Substitutions in a nanobody against an ABM domain-containing protein

The target is an ABM domain-containing protein from Dermatophilaceae, and the sequence used may be just one domain of it. The site considered here combines a helical surface with a strand and the loop leading into it.

Target sequence: MTSFYAEFTAAAGREDDCARLVADYTQATRAEEGCVVFEPYVERDRPRRYFIYEVYEDDQAFADHVASPHGVQFNEQLGDVIEEDASRLKFLDRPPLND

Starting nanobody (VHH): QVQLVESGGGLVQPGGSLRLSCAASGITADILFSGWYRQAPGKQRELVARSVLGKSPDYADSVKGRFTISRDNDKSTVYLQMNSLKPEDTAVYYCNILAIVLRDYTLYYSWGQGTQVTVSS

In silico complex, binder last:
């Protein structure tokens, strides 16, 4: 499984545009056969700050996701509505759990 | 801040060949997706070739059998081999890349500056 979270901050005055972009992306991404988890959140105290937890079946499913029409559109448009240059991904591994 | 450097354009006669390169300058990245697009004067930008990690490349009908997209993962570089060039291939060619920078895992979607290809007798 390929797991990560994505972070970015909606630009001031672009909050509604960013929310629409994320909502459309969420709907399309959850429809992908290889998408296991796609869960967007905003920080309670800083609601312009997005955290999206994502899990894909494998690296190929992740590659298919980013190359999809909705993936290309999202990544092309995101930079226009956020403070950063691009989203930042943090890839995750399961810690050893000895329970 | 990934900057893409395109090279390999130029003037060539009909039937000639060029190889375009698009490299992430000074940084090591895994390329997840890449594409070559072209724009002729007065026309909209159009897809020429697209590569997704782990899949066969996709090509515009007008270039199938003549153009080949490829990449060198060790050099974080994407190529477009253009054979049997025709005057209608004259355009500015742009690459784009979606990549994970290995130093800090930033996901960059970036365009190159464009390189001119001119096919003229």
């Amino acid at each position: 499984m390929t797991s990560f979270y994505a972070e970015f901050t909606a630009a001031a005055g672009r909050e509604d545009d960013c929310a629409r972009l994320v909502a459309d992306y969420t709907q399309a991404t959850r429809a992908e056969e290889g998408c296991v988890v796609f869960e967007p959140y905003v920080e309670r105290d800083r609601p312009r700050r997005y955290f999206i937890y994502e899990v894909y079946e494998d690296d190929q499913a992740f590659a298919d996701h980013v190359a999809s029409p909705h993936g290309v559109q999202f990544n092309e448009q995101l930079g226009d509505v956020i403070e950063e240059d691009a989203s930042r991904l943090k890839f995750l591994d399961r810690p050893p759990l000895n329970d | 801040q990934v900057q893409l450097v395109e090279s390999g354009g130029g003037l060539v006669q009909p039937g000639g060949s060029l190889r375009l390169s698009c490299a992430a300058s000074g940084i090591t990245a895994d390329i997840l997706f890449s594409g070559w697009y072209r724009q002729a004067p007065g026309k909209q930008r159009e897809l020429v070739a697209r590569s997704v990690l782990g899949k066969s490349p996709d090509y515009a009908d007008s270039v199938k059998g003549r153009f080949t997209i490829s990449r060198d993962n060790d050099k974080s570089t994407v190529y477009l081999q253009m054979n049997s060039l025709k005057p209608e291939d004259t355009a500015v060619y742009y690459c784009n890349i979606l990549a994970i920078v290995l130093r800090d895992y930033t996901l960059y979607y970036s365009w190159g500056q464009g390189t001119q290809v001119t096919v003229s007798s």

Residues are numbered sequentially along each chain, not by an antibody scheme. All structures and changes in binding come from computation, not measurement. Every substitution is in the nanobody, and each variant is made from and compared with the current lead, the best design so far. That is initially the starting nanobody, which cannot be placed on the target with confidence.

Variant 1. Problem: L107 lies in the nanobody's CDR3 and has no dependable contacts. Is L107F predicted to be harmful or helpful to the complex? Solution: Harmful. Phenylalanine keeps the position hydrophobic but adds a rigid, bulkier ring. The placement stays uncertain, so no particular clash can be blamed.

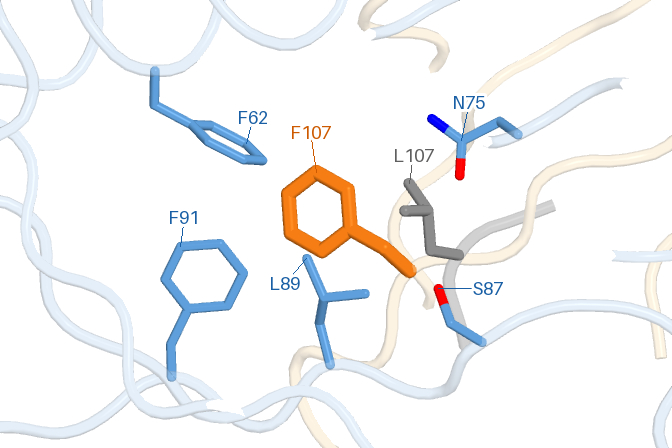
L107F near target F62, N75, S87, L89 and F91, with the old side chain gray, the new one orange and the target's residues blue. Here and below, any dashes link polar atoms that lie close in one sampled model; the discussion ignores those that don't recur across predictions.

Variant 2. Problem: D104 and L107, both in CDR3, have no established partners. Relative to the current lead, would D104T+L107N be expected to raise or lower binding? Solution: Lower it, most likely. The pair removes a negative charge and makes a hydrophobic position polar. No reliable pose emerges, and the two effects cannot be separated.

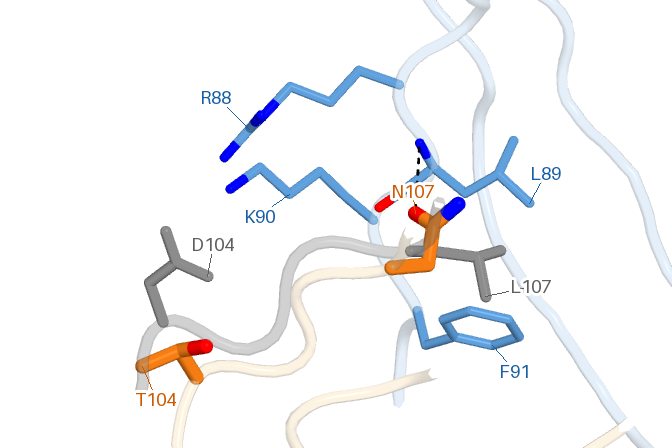
D104T+L107N near target R88, L89, K90 and F91, with the old binder laid onto the new pose.

Variant 3. Problem: R50 is in CDR2, and its contacts, like those of L107, are unresolved. Is predicted binding lost with R50Q+L107F? Solution: Yes, it declines, and the pose remains in doubt. L107F is already unfavorable alone, so this says little about exchanging a charged arginine for neutral glutamine.

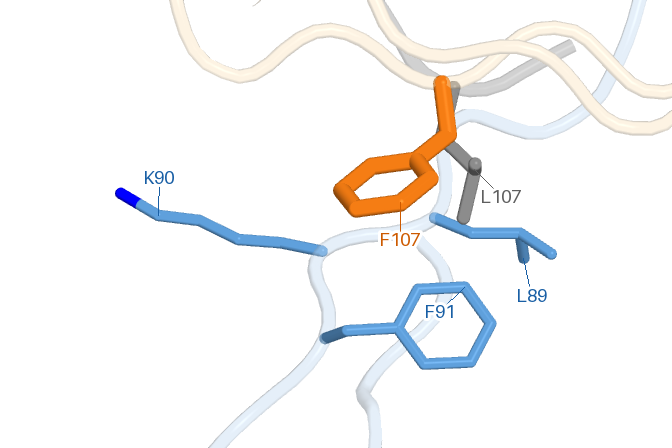
L107F near target L89, K90 and F91, with the old binder laid onto the new pose.

Variant 4. Problem: The acidic D104 in CDR3 has no known partner. What is the net computed effect on binding of D104Y? Solution: A net loss. Giving up a small, charged side chain for a large aromatic one might cost an electrostatic attraction, but there is no trustworthy pose to check this against.

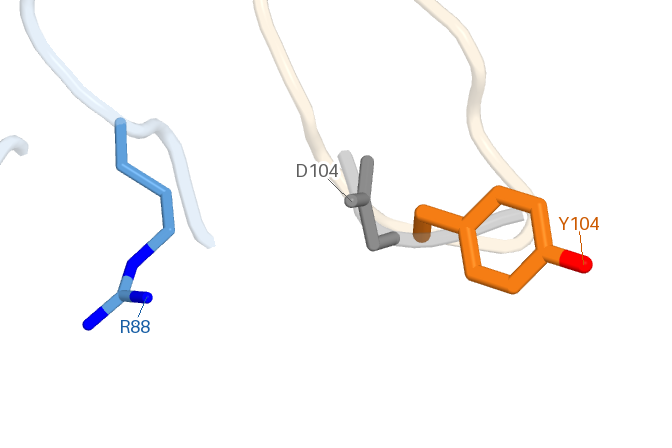
D104Y beside target R88.

Variant 5. Problem: L98 sits near the start of CDR3, its contacts undetermined. Would the L98P variant be expected to bind better or worse than the current lead? Solution: Worse. Proline restricts the backbone and lacks an amide hydrogen, so it may distort the base of the loop. The placement is too uncertain to confirm that.

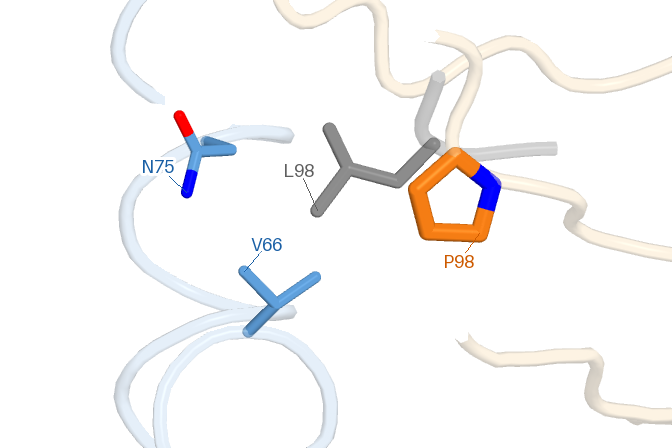
L98P near target V66 and N75.

Variant 6. Problem: Y109 lies toward the other end of CDR3, also without settled contacts. Is Y109P predicted to favor binding or disfavor it? Solution: Disfavor it. Either the missing aromatic ring or the constrained backbone could be responsible, and the model gives no firm pose to decide between them.

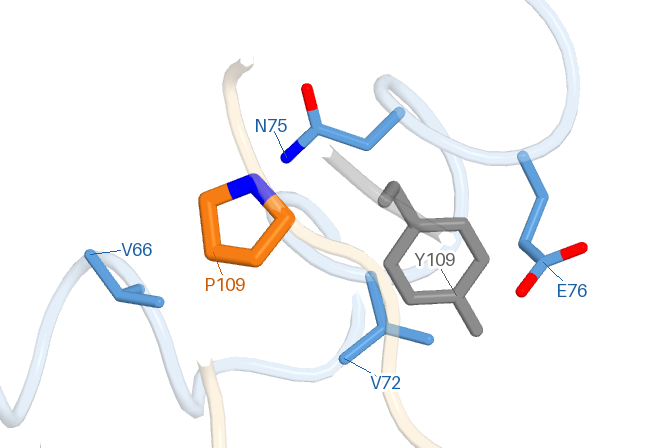
Y109P near target V66, V72, N75 and E76.

Variant 7. Problem: Neither R50 in CDR2 nor Y105 in CDR3 can yet be assigned a partner. Is R50Y+Y105S harmful or helpful to the modelled complex? Solution: Harmful. One loop trades a charge for a ring, while the other loses a ring. With both altered and the pose unresolved, the cause is open.

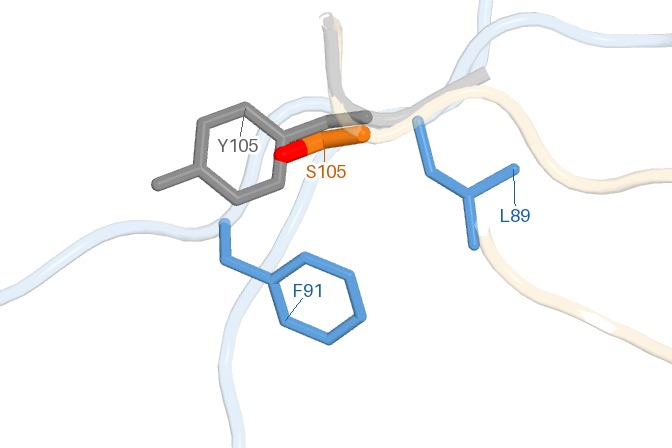
Y105S near target L89 and F91.

Variant 8. Problem: The contacts of Y105 in CDR3 remain unknown. Would Y105I alone be expected to raise or lower binding? Solution: Lower it, most likely. There is still no dependable placement, but the result suggests that hydrophobicity is not enough here. Branched isoleucine may be a poor stand-in for a flat ring.

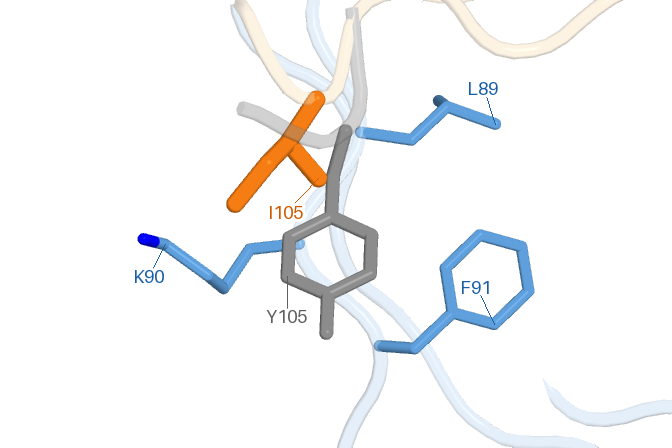
Y105I near target L89, K90 and F91.

Variant 9. Problem: L53 in CDR2 has no reliably modelled contacts. Is predicted binding lost with L53V? Solution: No, it is roughly preserved, with the pose still uncertain. Shortening this hydrophobic side chain seems to matter little. The variant offers no advantage and is not carried forward.

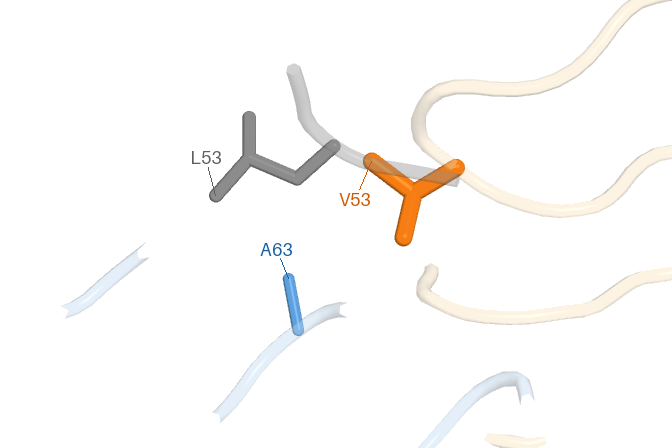
L53V beside target A63.

Variant 10. Problem: L107 and Y108 are CDR3 neighbors with no assigned partners. What is the net computed effect of L107H+Y108M? Solution: A net loss in binding. A polar ring replaces leucine and a flexible chain replaces tyrosine. No convincing pose appears, and neither substitution can be singled out.

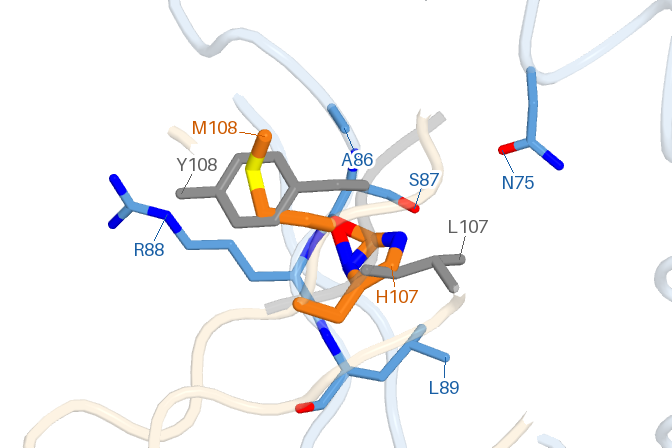
L107H+Y108M near target N75, A86, S87, R88 and L89.

Variant 11. Problem: K55 in CDR2 has no defined contacts. Would the K55R variant be expected to bind better or worse than the current lead? Solution: Better, and the complex now has a confident pose. R55 rests against target Q60 and forms a salt bridge with target D64. Lysine is also positive, so the advantage probably comes from arginine's longer reach and broad, hydrogen-bonding guanidinium group. This variant becomes the current lead.

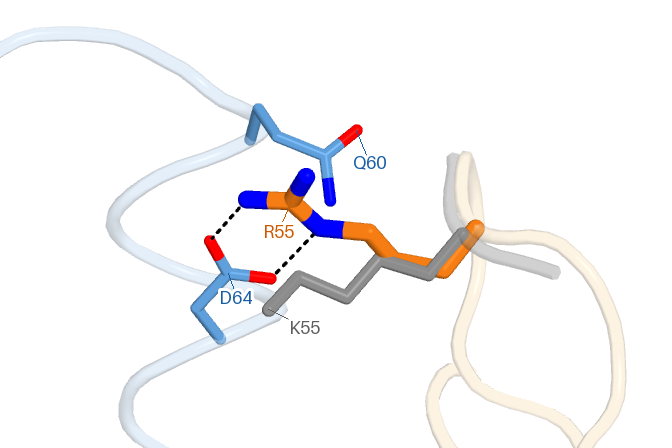
K55R with target Q60 and D64.

Variant 12. Problem: In the current lead, Y105 of CDR3 lies against target L89 and F91 and makes a backbone-to-backbone hydrogen bond with L89. Is Y105F predicted to favor binding or disfavor it? Solution: Neither, it seems. F105 keeps all these contacts, suggesting that the ring matters and the hydroxyl is dispensable. Nearby, the nanobody's D104 loses its packing and salt bridge with target R88, at no evident net cost. The current lead keeps Y105.

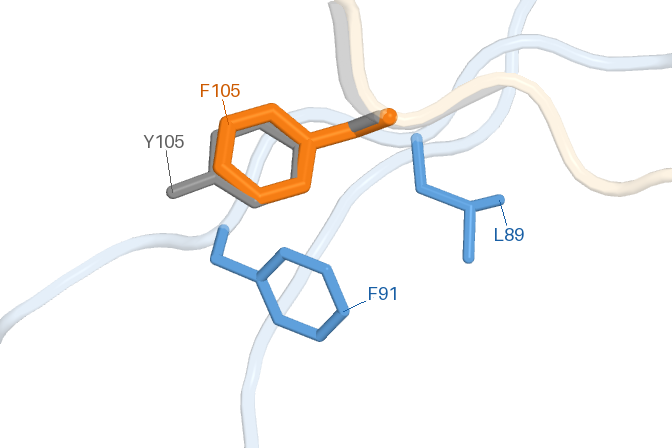
Y105F with target L89 and F91.

Variant 13. Problem: L107 in CDR3 packs against target L89, and its backbone hydrogen-bonds to that of target S87. Is L107G harmful or helpful to the modelled complex? Solution: Harmful. The nanobody adopts a different pose, in which G107 pairs with the backbone of L89 instead. Glycine has no side chain to bury and loosens the loop, so leucine probably helps hold CDR3 in register along the target strand.

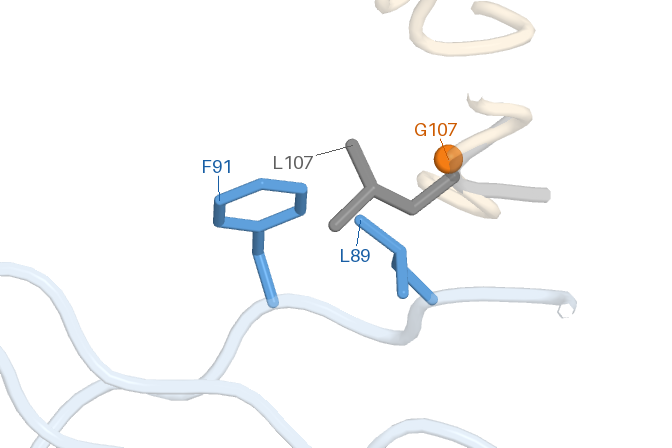
L107G with target L89 and F91, with the old binder laid onto the new pose.

Variant 14. Problem: R55 in CDR2 engages target Q60 and D64, while L107 in CDR3 engages target S87 and L89. Would R55K+L107E be expected to raise or lower binding? Solution: Lower it sharply, and the confident pose is lost. The pair undoes the earlier gain and puts a charge where leucine met a hydrophobic neighbor. Both plausibly hurt, though their shares are unknown.

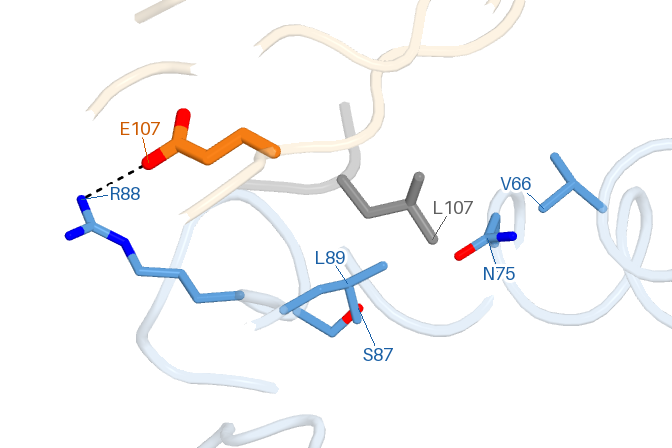
L107E near target V66, N75, S87, R88 and L89.

Variant 15. Problem: G54 in CDR2 only grazes target Q60. Is predicted binding lost with G54S? Solution: No, it is about the same. S54 hydrogen-bonds to Q60 through both backbone and side chain. The nanobody's V52 gains a backbone hydrogen bond to Q60, while L53 loses its own and packs against target D59 and Q60. Packing also disappears between F33 and target V72, and between D104 and target R88. The gains and losses appear to cancel, and G54 stays.

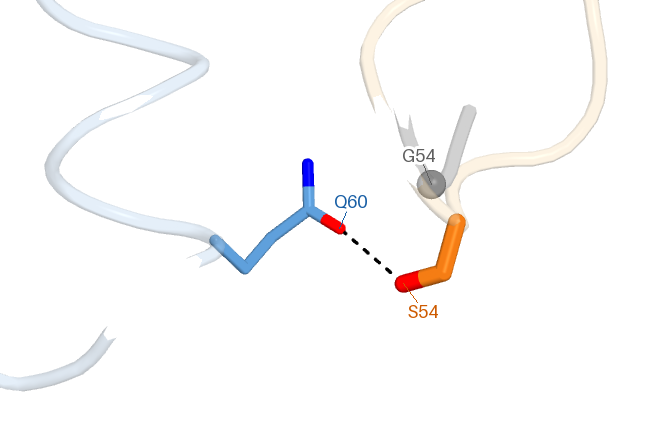
G54S with target Q60.

Variant 16. Problem: F33 in CDR1 rests on A67 and V72 of the target's helical surface. What is the net computed effect of F33V? Solution: A large gain in binding. V33 packs against target V66 and A67. Elsewhere, L107 gains contact with target N75, and D104 stops packing against target R88. The compact valine probably lets the nanobody settle more snugly on the helices than the ring allows. This variant, which also carries K55R, becomes the current lead.

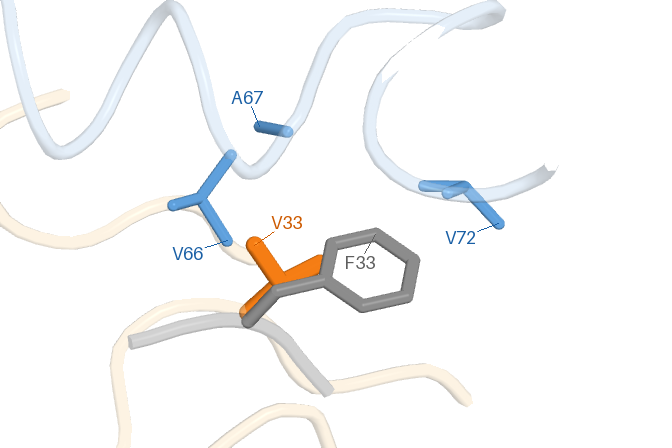
F33V with target V66, A67 and V72.

Variant 17. Problem: Y105 in CDR3 still covers target L89 and F91 and pairs with the L89 backbone. Would the Y105G variant be expected to bind better or worse than the current lead? Solution: Far worse. The backbone hydrogen bond survives, but the packing on L89 and F91 is gone, and the neighboring T106 loses contact with target A86. Since phenylalanine is tolerated here and isoleucine is not, an aromatic ring seems to be what this patch needs.

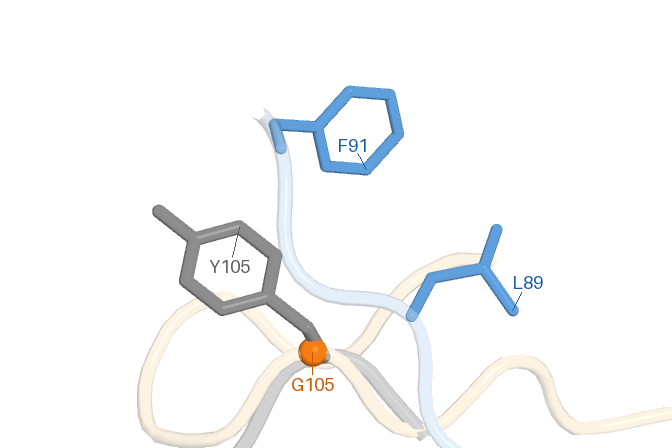
Y105G with target L89 and F91.

Variant 18. Problem: In CDR3, L98 packs against target V66 and N75, and T106 against target A86. Is L98Q+T106S predicted to favor binding or disfavor it? Solution: Favor it. Q98 still touches V66 and now hydrogen-bonds to both the V66 backbone and N75. S106 only brushes target A86, S87 and R88, while the framework residue Q1 gains a backbone hydrogen bond to target D85. Glutamine may suit this partly polar spot by combining packing with hydrogen bonding, but neither substitution is tested alone, so the credit belongs to the pair. Both enter the current lead.

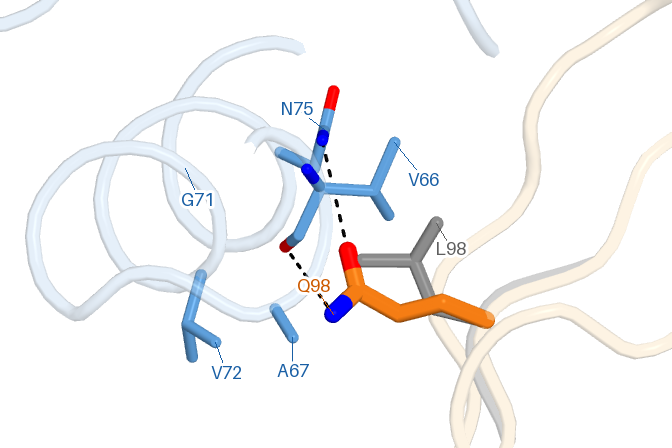
L98Q with target V66, A67, G71, V72 and N75.

Variant 19. Problem: V33 in CDR1 sits against target V66 and A67. Is V33Y harmful or helpful to the modelled complex? Solution: Very harmful. Y33 lies on A67 and V72, as phenylalanine did. Q98 gains packing on target N75, and Y109 a hydrogen bond to target E76, but Q1 loses its bond to target D85 and L107 its contact with N75. With both aromatic residues faring much worse than valine, ring bulk is the likely problem. V33 is retained.

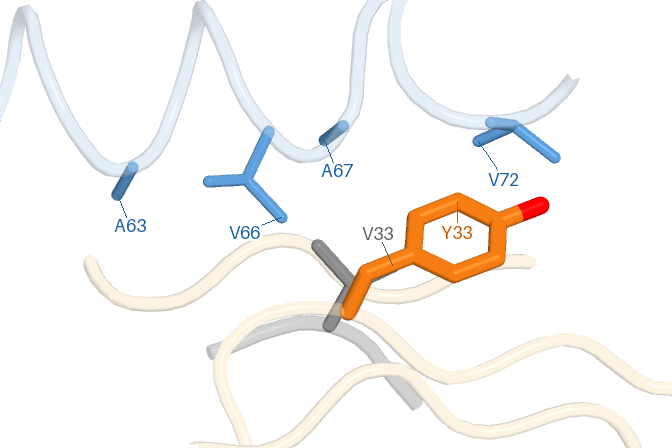
V33Y with target A63, V66, A67 and V72.

The best design overall is variant 18, which carries F33V+K55R+L98Q+T106S. It has a confidently modelled interface and is predicted to bind far better than the starting nanobody.

Final sequence: QVQLVESGGGLVQPGGSLRLSCAASGITADILVSGWYRQAPGKQRELVARSVLGRSPDYADSVKGRFTISRDNDKSTVYLQMNSLKPEDTAVYYCNIQAIVLRDYSLYYSWGQGTQVTVSS

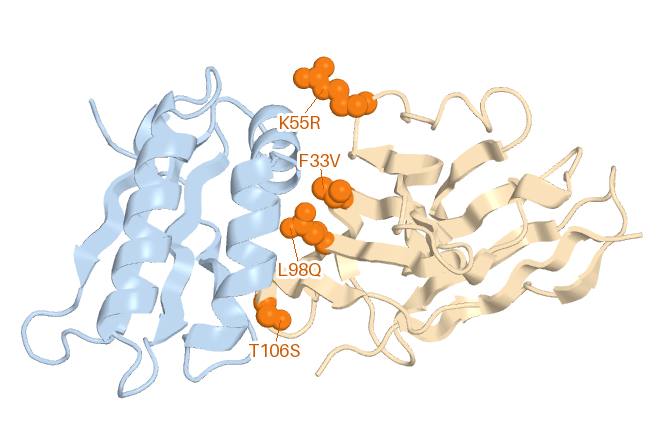
The whole final complex, with the target pale blue, the binder pale orange and the side chains that differ from the start shown as orange spheres.

On the target's helices, the predictions favor a small hydrophobic side chain at nanobody position 33, against V66 and A67, and arginine at 55, reaching Q60 and D64. Glutamine at 98, bonding to target V66 and N75, is favored together with serine at 106. The nanobody's L32, V52, I100 and Y109 supply further packing, R50 bonds to the backbone of target A67, and the L53 backbone bonds to target Q60.

Along the target's strand and loop, the predictions favor CDR3 backbone pairing with S87 and L89, supported by well-fitted side chains. Position 105 needs tyrosine or phenylalanine over target L89 and F91. Position 107 does best as leucine, against target V66, N75 and L89. Aspartate at 104 forms a salt bridge with target R88 and is favored over tyrosine, although the bridge itself can be lost without an evident penalty.

The computed results argue against aromatic bulk at 33, lysine at 55, glycine or isoleucine at 105, and glycine or phenylalanine at 107. Proline at 98 or 109 also fares poorly, though only tested without a reliable pose. Overall, the predictions favor a close hydrophobic fit and backbone pairing, with polar groups placed where the target offers them a partner.